# A nanobody against ClpS, substitution by substitution

The starting design is a nanobody modeled against ClpS, the adapter protein of the ATP-dependent Clp protease. All structures and binding effects here are computed, and none has been tested experimentally.

Target: MSQKTVHDQDNALLLETGNTKVAPPPRYQVLLLNDDYTPMDFVIVVLQQFFAMDLKKATQVMLHVHTRGCGVCGFYTREVAESKVAQVNEFSRIHQHPLLCTMKQA

Starting design: EVQLVESGGGVVQPGGSLRLSCAASGFTLSNYFMYWYRQAAGIERELIAAILPNGILFYVDSVKGRFTISRDNSENTMYLQMNSLRAEDTGLYYCARQPEGAPLRGGSRGGASWGQGTLVTVSS

Co-folded model of the target and the binder:
């Protein structure tokens, strides 16, 4: 967590701890993985609903999943990334699609 | 009846240009996700470019900056302008309308849009 006037909203900046430099919390990327069955339209819905993407961005990410095997949905703290992964996987199972959402440290 | 007819392929030297056409009938092309795929010998068909109803464009990295997808709604025709062609661009080029229920990994499902395609050969 960063909380000082230094512009540490960007990257790898130090947190305040008196005169000691503290690395910012690690970021995690959330990914969707390709599969043979999930409809492309469903992936667009997931990206819009859980990652706040507009139609343009959601379509681009969906096509990246299609062409590259996976697509990056966003970067979050560990706790937020875990929550996104769980929500997307549950939503996918409820709609009977094998779409898999996962995360890894960025 | 839904039909897509690809044309404009041919033999060209490296660095050359070609313009492919995809004439559509039986539906309004601008209302659908439309794709160009290519298939080199012994390789799976790969998506290379897309144009969406709202005009959003997509290109895979290997063609970005060299290929331009466009459409002419008055002619119900989609185009692929291919510049700076390379030997690895050789292959059979297909246009496609997004099949109903298209799965994420791809491959055609039930589309007549996978006719015979148009052959592009880039050779010295």
């Amino acid at each position: 967590m960063s909380q000082k006037t230094v512009h540490d909203q960007d990257n790898a900046l130090l947190l305040e701890t008196g005169n000691t430099k503290v690395a910012p919390p690690p970021r995690y990327q959330v990914l969707l993985l390709n599969d043979d069955y999930t409809p492309m339209d469903f992936v667009i819905v997931v990206l819009q609903q859980f990652f706040a993407m507009d139609l343009k961005k959601a379509t681009q990410v969906m096509l990246h999943v299609h062409t590259r095997g996976c697509g990056v949905c966003g970067f979050y703290t560990r706790e937020v990334a875990e929550s996104k992964v769980a929500q997307v996987n549950e939503f996918s199972r409820i709609h009977q699609h094998p779409l898999l959402c996962t995360m890894k440290q960025a | 009846e839904v039909q897509l007819v690809e044309s404009g392929g041919g033999v060209v030297q490296p660095g050359g240009s070609l313009r492919l056409s995809c004439a559509a009938s039986g539906f309004t092309l601008s209302n659908y996700f439309m794709y160009w795929y290519r298939q080199a010998a012994g390789i799976e068909r790969e998506l290379i470019a897309a144009i969406l109803p709202n005009g959003i464009l997509f290109y895979v990295d290997s063609v970005k900056g060299r290929f331009t997808i466009s459409r002419d709604n008055s002619e119900n025709t989609m185009y692929l302008q291919m510049n700076s062609l390379r030997a690895e661009d050789t292959g059979l080029y297909y246009c496609a309308r997004q099949p109903e229920g298209a799965p994420l990994r791809g491959g055609s499902r039930g589309g007549a849009s996978w006719g015979q395609g148009t052959l592009v050969t880039v050779s010295s």

Numbering is sequential along each chain, not by an antibody scheme. The binder's CDR2 loop lies along the target helix bearing Thr59, Leu63 and His64. In CDR3, Leu104 nestles among target Asn34, Val43, Met62 and Val65, while Arg105 forms a salt bridge with target Asp36. Substitutions always refer to the binder.

## 1. L52R/I56V/F58M/R109K

Binder Leu52, Ile56 and Phe58 rest on target Thr59, Lys56 and Leu63, respectively, while Arg109 grazes target Asp36. This design is flagged as probably much looser than the start. No reliable pose emerges; thinning the hydrophobic packing along the helix may contribute.

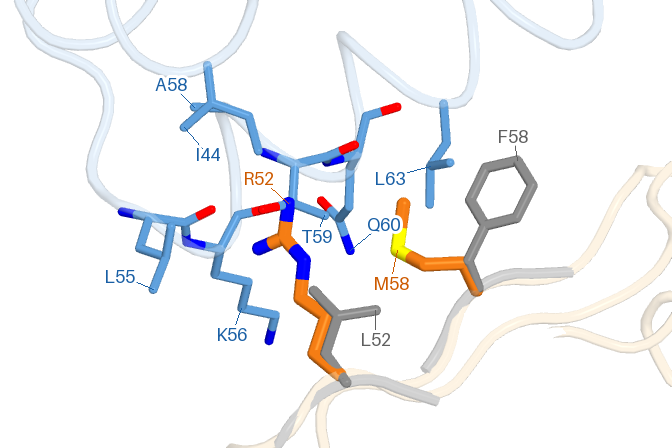
F58M and L52R on the earlier pose near target Thr59 and Leu63, with old side chains gray, new ones orange and target residues blue. In every panel, a dashed line is a polar contact in that particular model; the text follows the consensus of the predictions, so the two can differ.

## 2. N54D/F58Y/A102S/P103S

Binder Asn54 brushes target Leu55, Phe58 covers the helix, Ala102 shares a backbone hydrogen bond with target Met40, and Pro103 leans on target Tyr37. The predicted outcome is a large loss of binding. Placement becomes uncertain, perhaps because removing proline loosens CDR3.

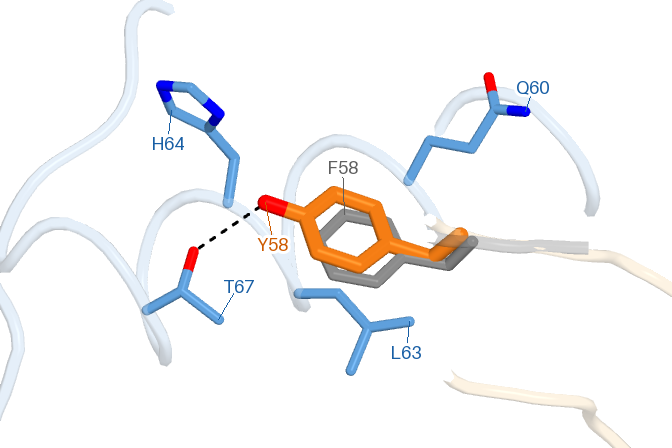
F58Y beside target Gln60, Leu63, His64 and Thr67.

## 3. F58H/P103D

Binder Phe58 contacts target Leu63, His64 and Thr67, and Pro103 meets target Tyr37. These substitutions strongly disfavor modeled binding. No dependable complex results, plausibly because both put polar groups where nonpolar ones packed.

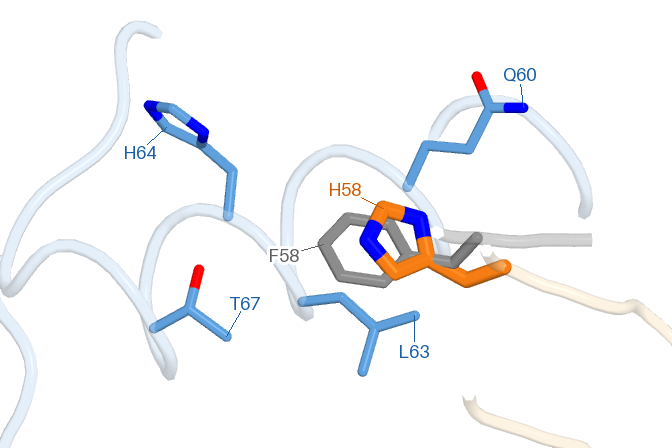
F58H near target Leu63 and His64.

## 4. F58Y/A102S/P103G/A112L

Binder Phe58 touches the helix, Ala102 and Pro103 touch target Met40 and Tyr37, and Ala112 has no lasting partner. The predicted call is sharply reduced binding, so the start remains the best design so far. The pose is unresolved; glycine may leave CDR3 too flexible.

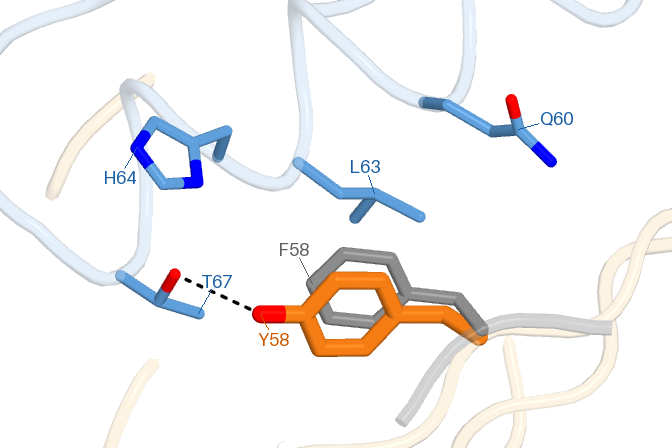
F58Y with target Gln60, Leu63 and Thr67.

## 5. F33D/F58Y

Binder Phe33 rests on target Ile44, and Phe58 on target Leu63, His64 and Thr67. The computed consequence is strengthened binding, and both substitutions carry forward.

Asp33 makes no steady contact, while Tyr58 lies against target Gln60, Leu63 and His64. Binder Tyr35 and Ile56 gain helix contacts, although binder Asp61 loses its salt bridge to target Arg68. Tyrosine may suit this partly polar surface by keeping the ring and adding a hydroxyl. However, it also appeared in designs 2 and 4, and neither substitution is tested alone.

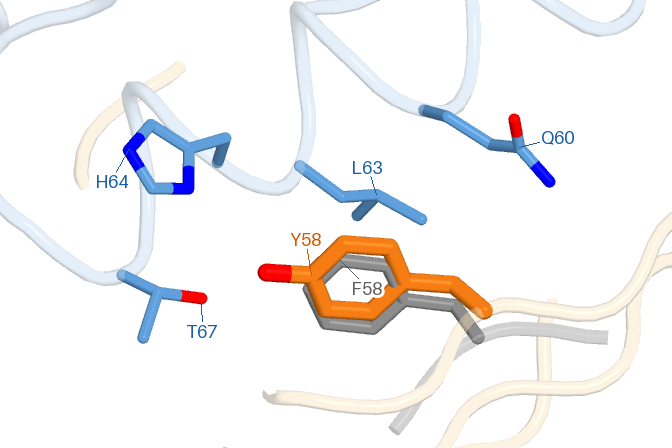
F58Y alongside target Gln60, Leu63 and His64.

## 6. D33F/Q98R/G106L/G111L

Binder Gly106 skims target His66; the other three residues lack steady contacts. Owing to these substitutions, the complex is expected to weaken greatly relative to design 5. The binder finds no clear placement, possibly because replacing glycines restricts how CDR3 bends.

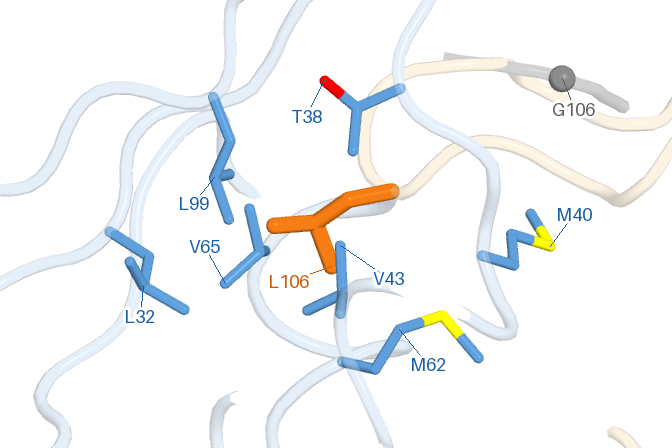
G106L on the earlier pose, near target Met40, Met62 and Val65.

## 7. N54Y/Y58M/A102I/R105K

Binder Asn54 and Tyr58 face the helix, Ala102 bonds to target Met40, and Arg105 engages target Asn34, Asp35 and Asp36. This design is flagged as probably far looser than design 5. Its contacts are uncertain. Lysine keeps the charge but may not reproduce arginine's hydrogen-bonding geometry.

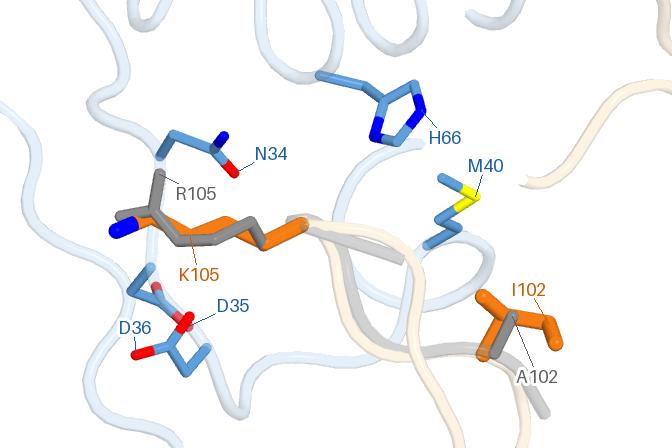
R105K and A102I near target Asp35, Asp36 and Met40.

## 8. L57F/Y58R/L104I/G106N

Binder Leu57 bonds through its backbone to target Gln60, Tyr58 covers the helix, Leu104 fills its pocket, and Gly106 borders target His66. The predicted outcome is a large loss of binding. No trustworthy pose appears; isoleucine's branch near the backbone could be one misfit.

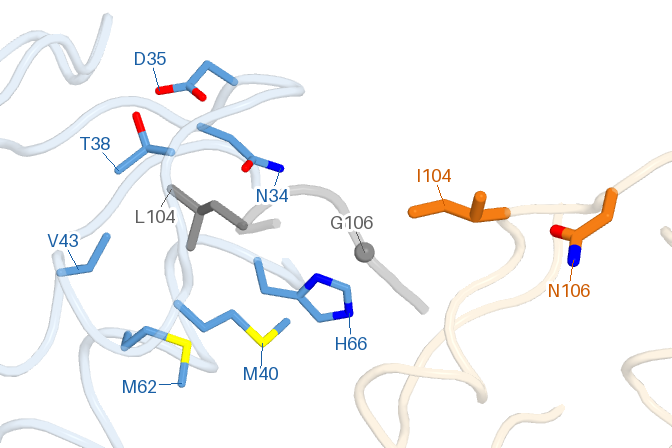
L104I and G106N on the earlier pose, near target Val43, Met62 and His66.

## 9. L57T/G106L

Binder Leu57 and Gly106 meet target Gln60 and, faintly, His66. Replacing them strongly disfavors predicted binding. The pose is indeterminate, as in design 6, which shares G106L and likewise suggests little room for leucine there.

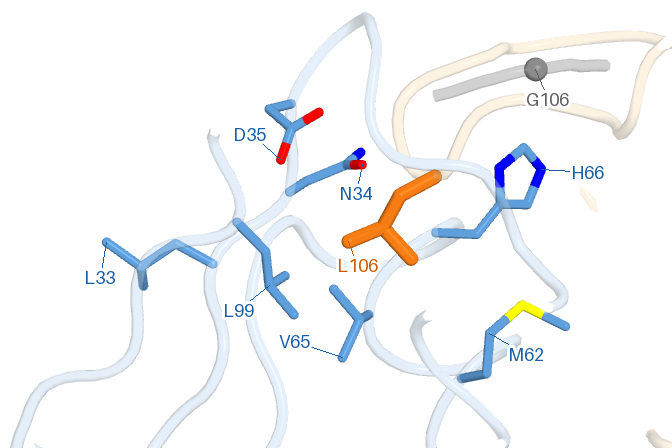
G106L on the earlier pose, beside target Asn34, Val65 and His66.

## 10. P103W/L104H

Binder Pro103 lies on target Tyr37, and Leu104 occupies the pocket. The predicted call is reduced binding.

The pose shifts and the positions trade roles: Trp103 enters among target Val43, Met62 and Val65, while His104 moves out to target Tyr37. Hydrogen bonds from binder Ala102 to target Met40 and from binder Tyr37 to target His66 disappear. Refilling the pocket apparently does not repay the rearrangement.

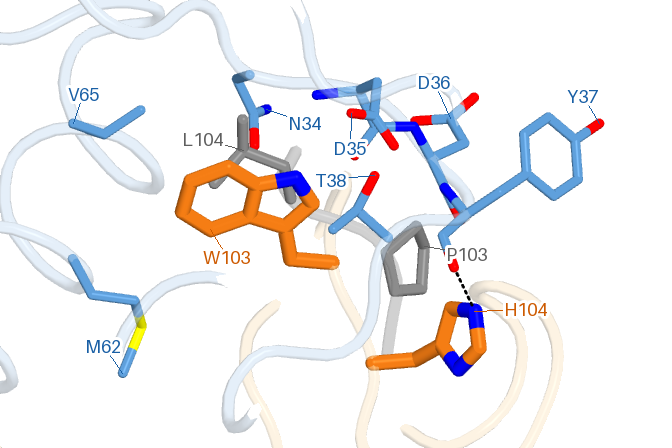
L104H and P103W near target Asn34, Tyr37 and Met62, with the old binder laid onto the new pose.

## 11. Y58A/G106T

Binder Tyr58 covers target Gln60, Leu63 and His64, while Gly106 grazes target His66. The modeled consequence is greatly weakened binding, leaving design 5 in place. No convincing pose remains. Losing the ring, crowding CDR3, or both could be responsible.

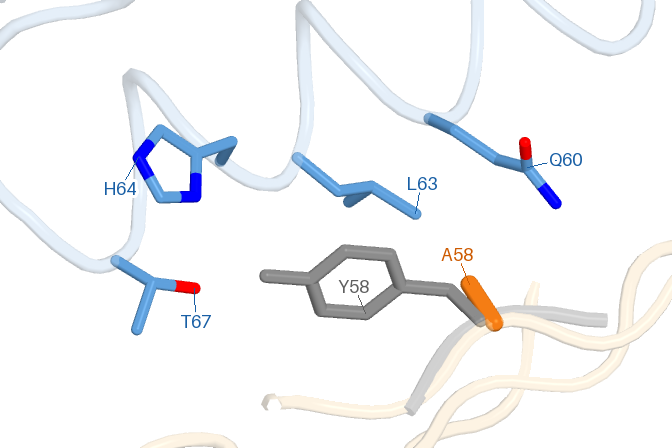
Y58A on the earlier pose, facing target Leu63 and His64.

## 12. Y35T/L52H/L57T/Q98L

Binder Tyr35 touches target Leu63, Leu52 touches target Thr59, Leu57 bonds to target Gln60, and Gln98 has no steady partner. Owing to these substitutions, the complex is predicted to strengthen greatly. This becomes the best design so far, and all four carry forward.

His52 hydrogen-bonds to target Asp41 and contacts target Ile44 and Thr59, while Leu98 reaches target Met40. Thr57 keeps the backbone bond, and Thr35 loses contact. Binder Asn54 gains a hydrogen bond to target Thr59 and binder Ala50 meets target Leu63, though binder Tyr37 releases target His66. Histidine plausibly suits a mixed acidic and nonpolar patch, and leucine a methionine, but the credit belongs to the set.

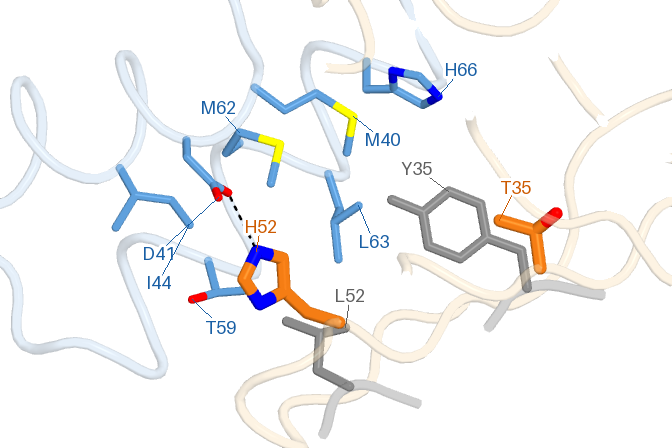
L52H and Y35T near target Asp41, Ile44, Thr59 and Leu63.

## 13. A102F/R105Y/G106H/S108R

Binder Ala102 and Gly106 now make backbone bonds to target Met40 and His66, Arg105 pairs with target Asp36, and Ser108 is unengaged. This design is flagged as probably far looser than design 12.

The binder shifts, bringing Phe102 to target Asp36 and Tyr37, while the other new residues find no lasting partners. Losing the salt bridge and the original backbone bonds likely contributes.

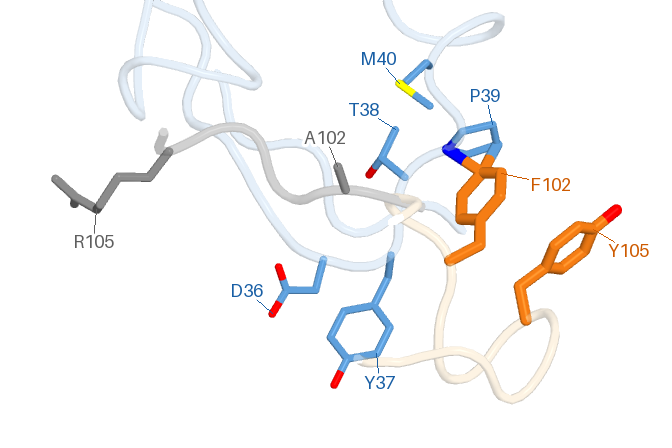
A102F and R105Y near target Asp36, Tyr37 and Met40, with the old binder laid onto the new pose.

## 14. I56L/Y58F/G101T/P103L

Binder Ile56 lines the helix, Tyr58 now hydrogen-bonds to target His64, Pro103 contacts target Asp36 and His66, and Gly101 has no regular partner. The computed outcome is a large loss of binding. The arrangement is unclear; the missing hydroxyl and proline ring are both candidate causes.

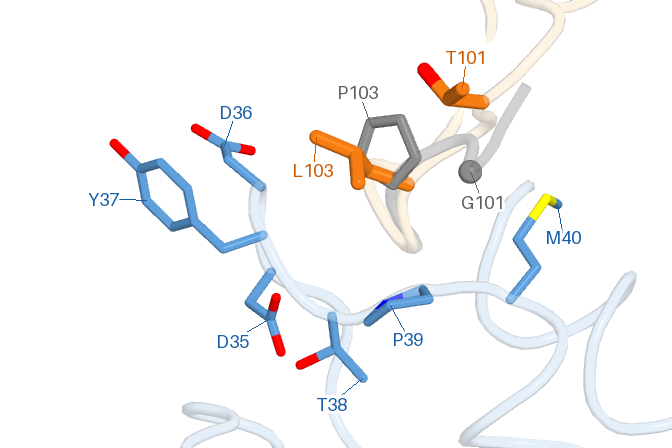
P103L and G101T beside target Asp36, Tyr37 and Pro39.

## 15. H52L/T57I/P103S/L104F

Binder His52 and Thr57 bond to target Asp41 and Gln60, Pro103 touches target Asp36, and Leu104 sits in the pocket. These substitutions strongly disfavor predicted binding. No firm pose results. Leucine cannot keep histidine's hydrogen bond, and phenylalanine may fit poorly from position 104.

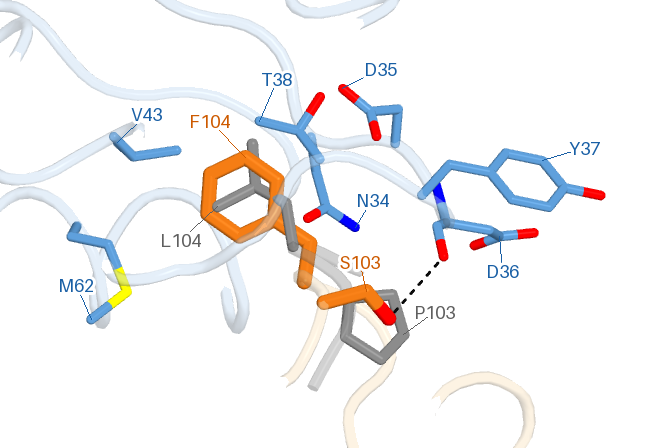
L104F and P103S near target Asp36, Val43 and Met62.

## 16. N54S/I56L/Y58Q/A102W

Binder Asn54, Ile56 and Tyr58 follow the target helix from Leu55 to Thr67, and Ala102 sits against target Met40. The predicted call is much reduced binding. Placement is unreliable, perhaps reflecting lost aromatic packing and added bulk in CDR3.

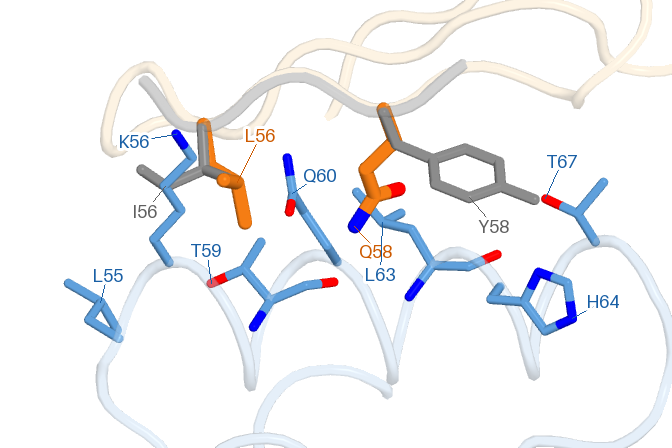
Y58Q and I56L on the earlier pose, along target Lys56, Gln60 and His64.

## 17. D33F/H52L/N54D/I56L

Binder Asp33 lies near the like-charged target Asp41, to which His52 bonds, while Asn54 and Ile56 contact target Thr59. The expected consequence is severely weakened binding. No well-defined complex forms in the model; disturbing CDR2 may outweigh any relief of repulsion.

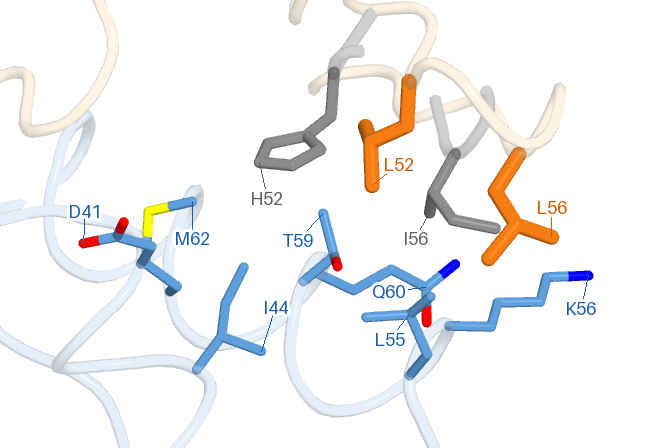
I56L and H52L near target Asp41, Ile44 and Thr59.

## 18. D33T/I56L/Y58R/G101N

Binder Asp33 neighbors target Asp41, Ile56 and Tyr58 hold the helix, and Gly101 lacks a steady contact. Owing to these substitutions, the modeled complex weakens greatly, and design 12 stands. There is no dependable pose to explain why. Every design containing I56L fares badly, but always with other substitutions.

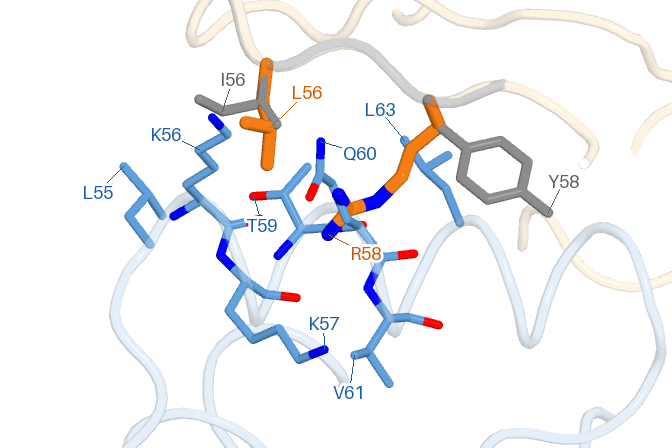
Y58R and I56L on the earlier pose, near target Lys56, Gln60 and Leu63.

## What ClpS wants from a binder

The overall best is design 12, which carries F33D/Y35T/L52H/L57T/F58Y/Q98L. Its interface is confidently modeled, and it is predicted to bind far better than the start.

Final design: EVQLVESGGGVVQPGGSLRLSCAASGFTLSNYDMTWYRQAAGIERELIAAIHPNGITYYVDSVKGRFTISRDNSENTMYLQMNSLRAEDTGLYYCARLPEGAPLRGGSRGGASWGQGTLVTVSS

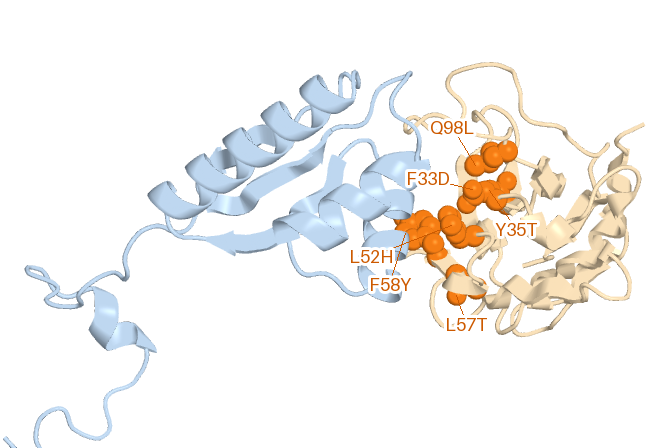
The final complex, with the target pale blue, the binder pale orange and side chains that differ from the start as orange spheres.

The predictions favor keeping the binder's CDR3 anchor: small Ala102 against target Met40, rigid Pro103, aliphatic Leu104 in the hydrophobic pocket, positive Arg105 at target Asp36, and Gly106 beside target His66. Much of this grip uses backbone hydrogen bonds, so loop shape probably matters as much as side-chain chemistry.

Along the helix, they favor hydrogen-bonding side chains at binder His52 and Asn54, branched hydrophobic Ile56, and a hydroxyl-bearing ring at Tyr58. Binder position 57 contributes through its backbone, and Leu98 adds nonpolar contact with target Met40.

They disfavor designs that enlarge binder positions 102 or 106, replace Pro103, Leu104 or Arg105, or remove the ring at 58. Even conservative swaps deserve caution. Because every design changes several residues, these preferences are inferences from combinations.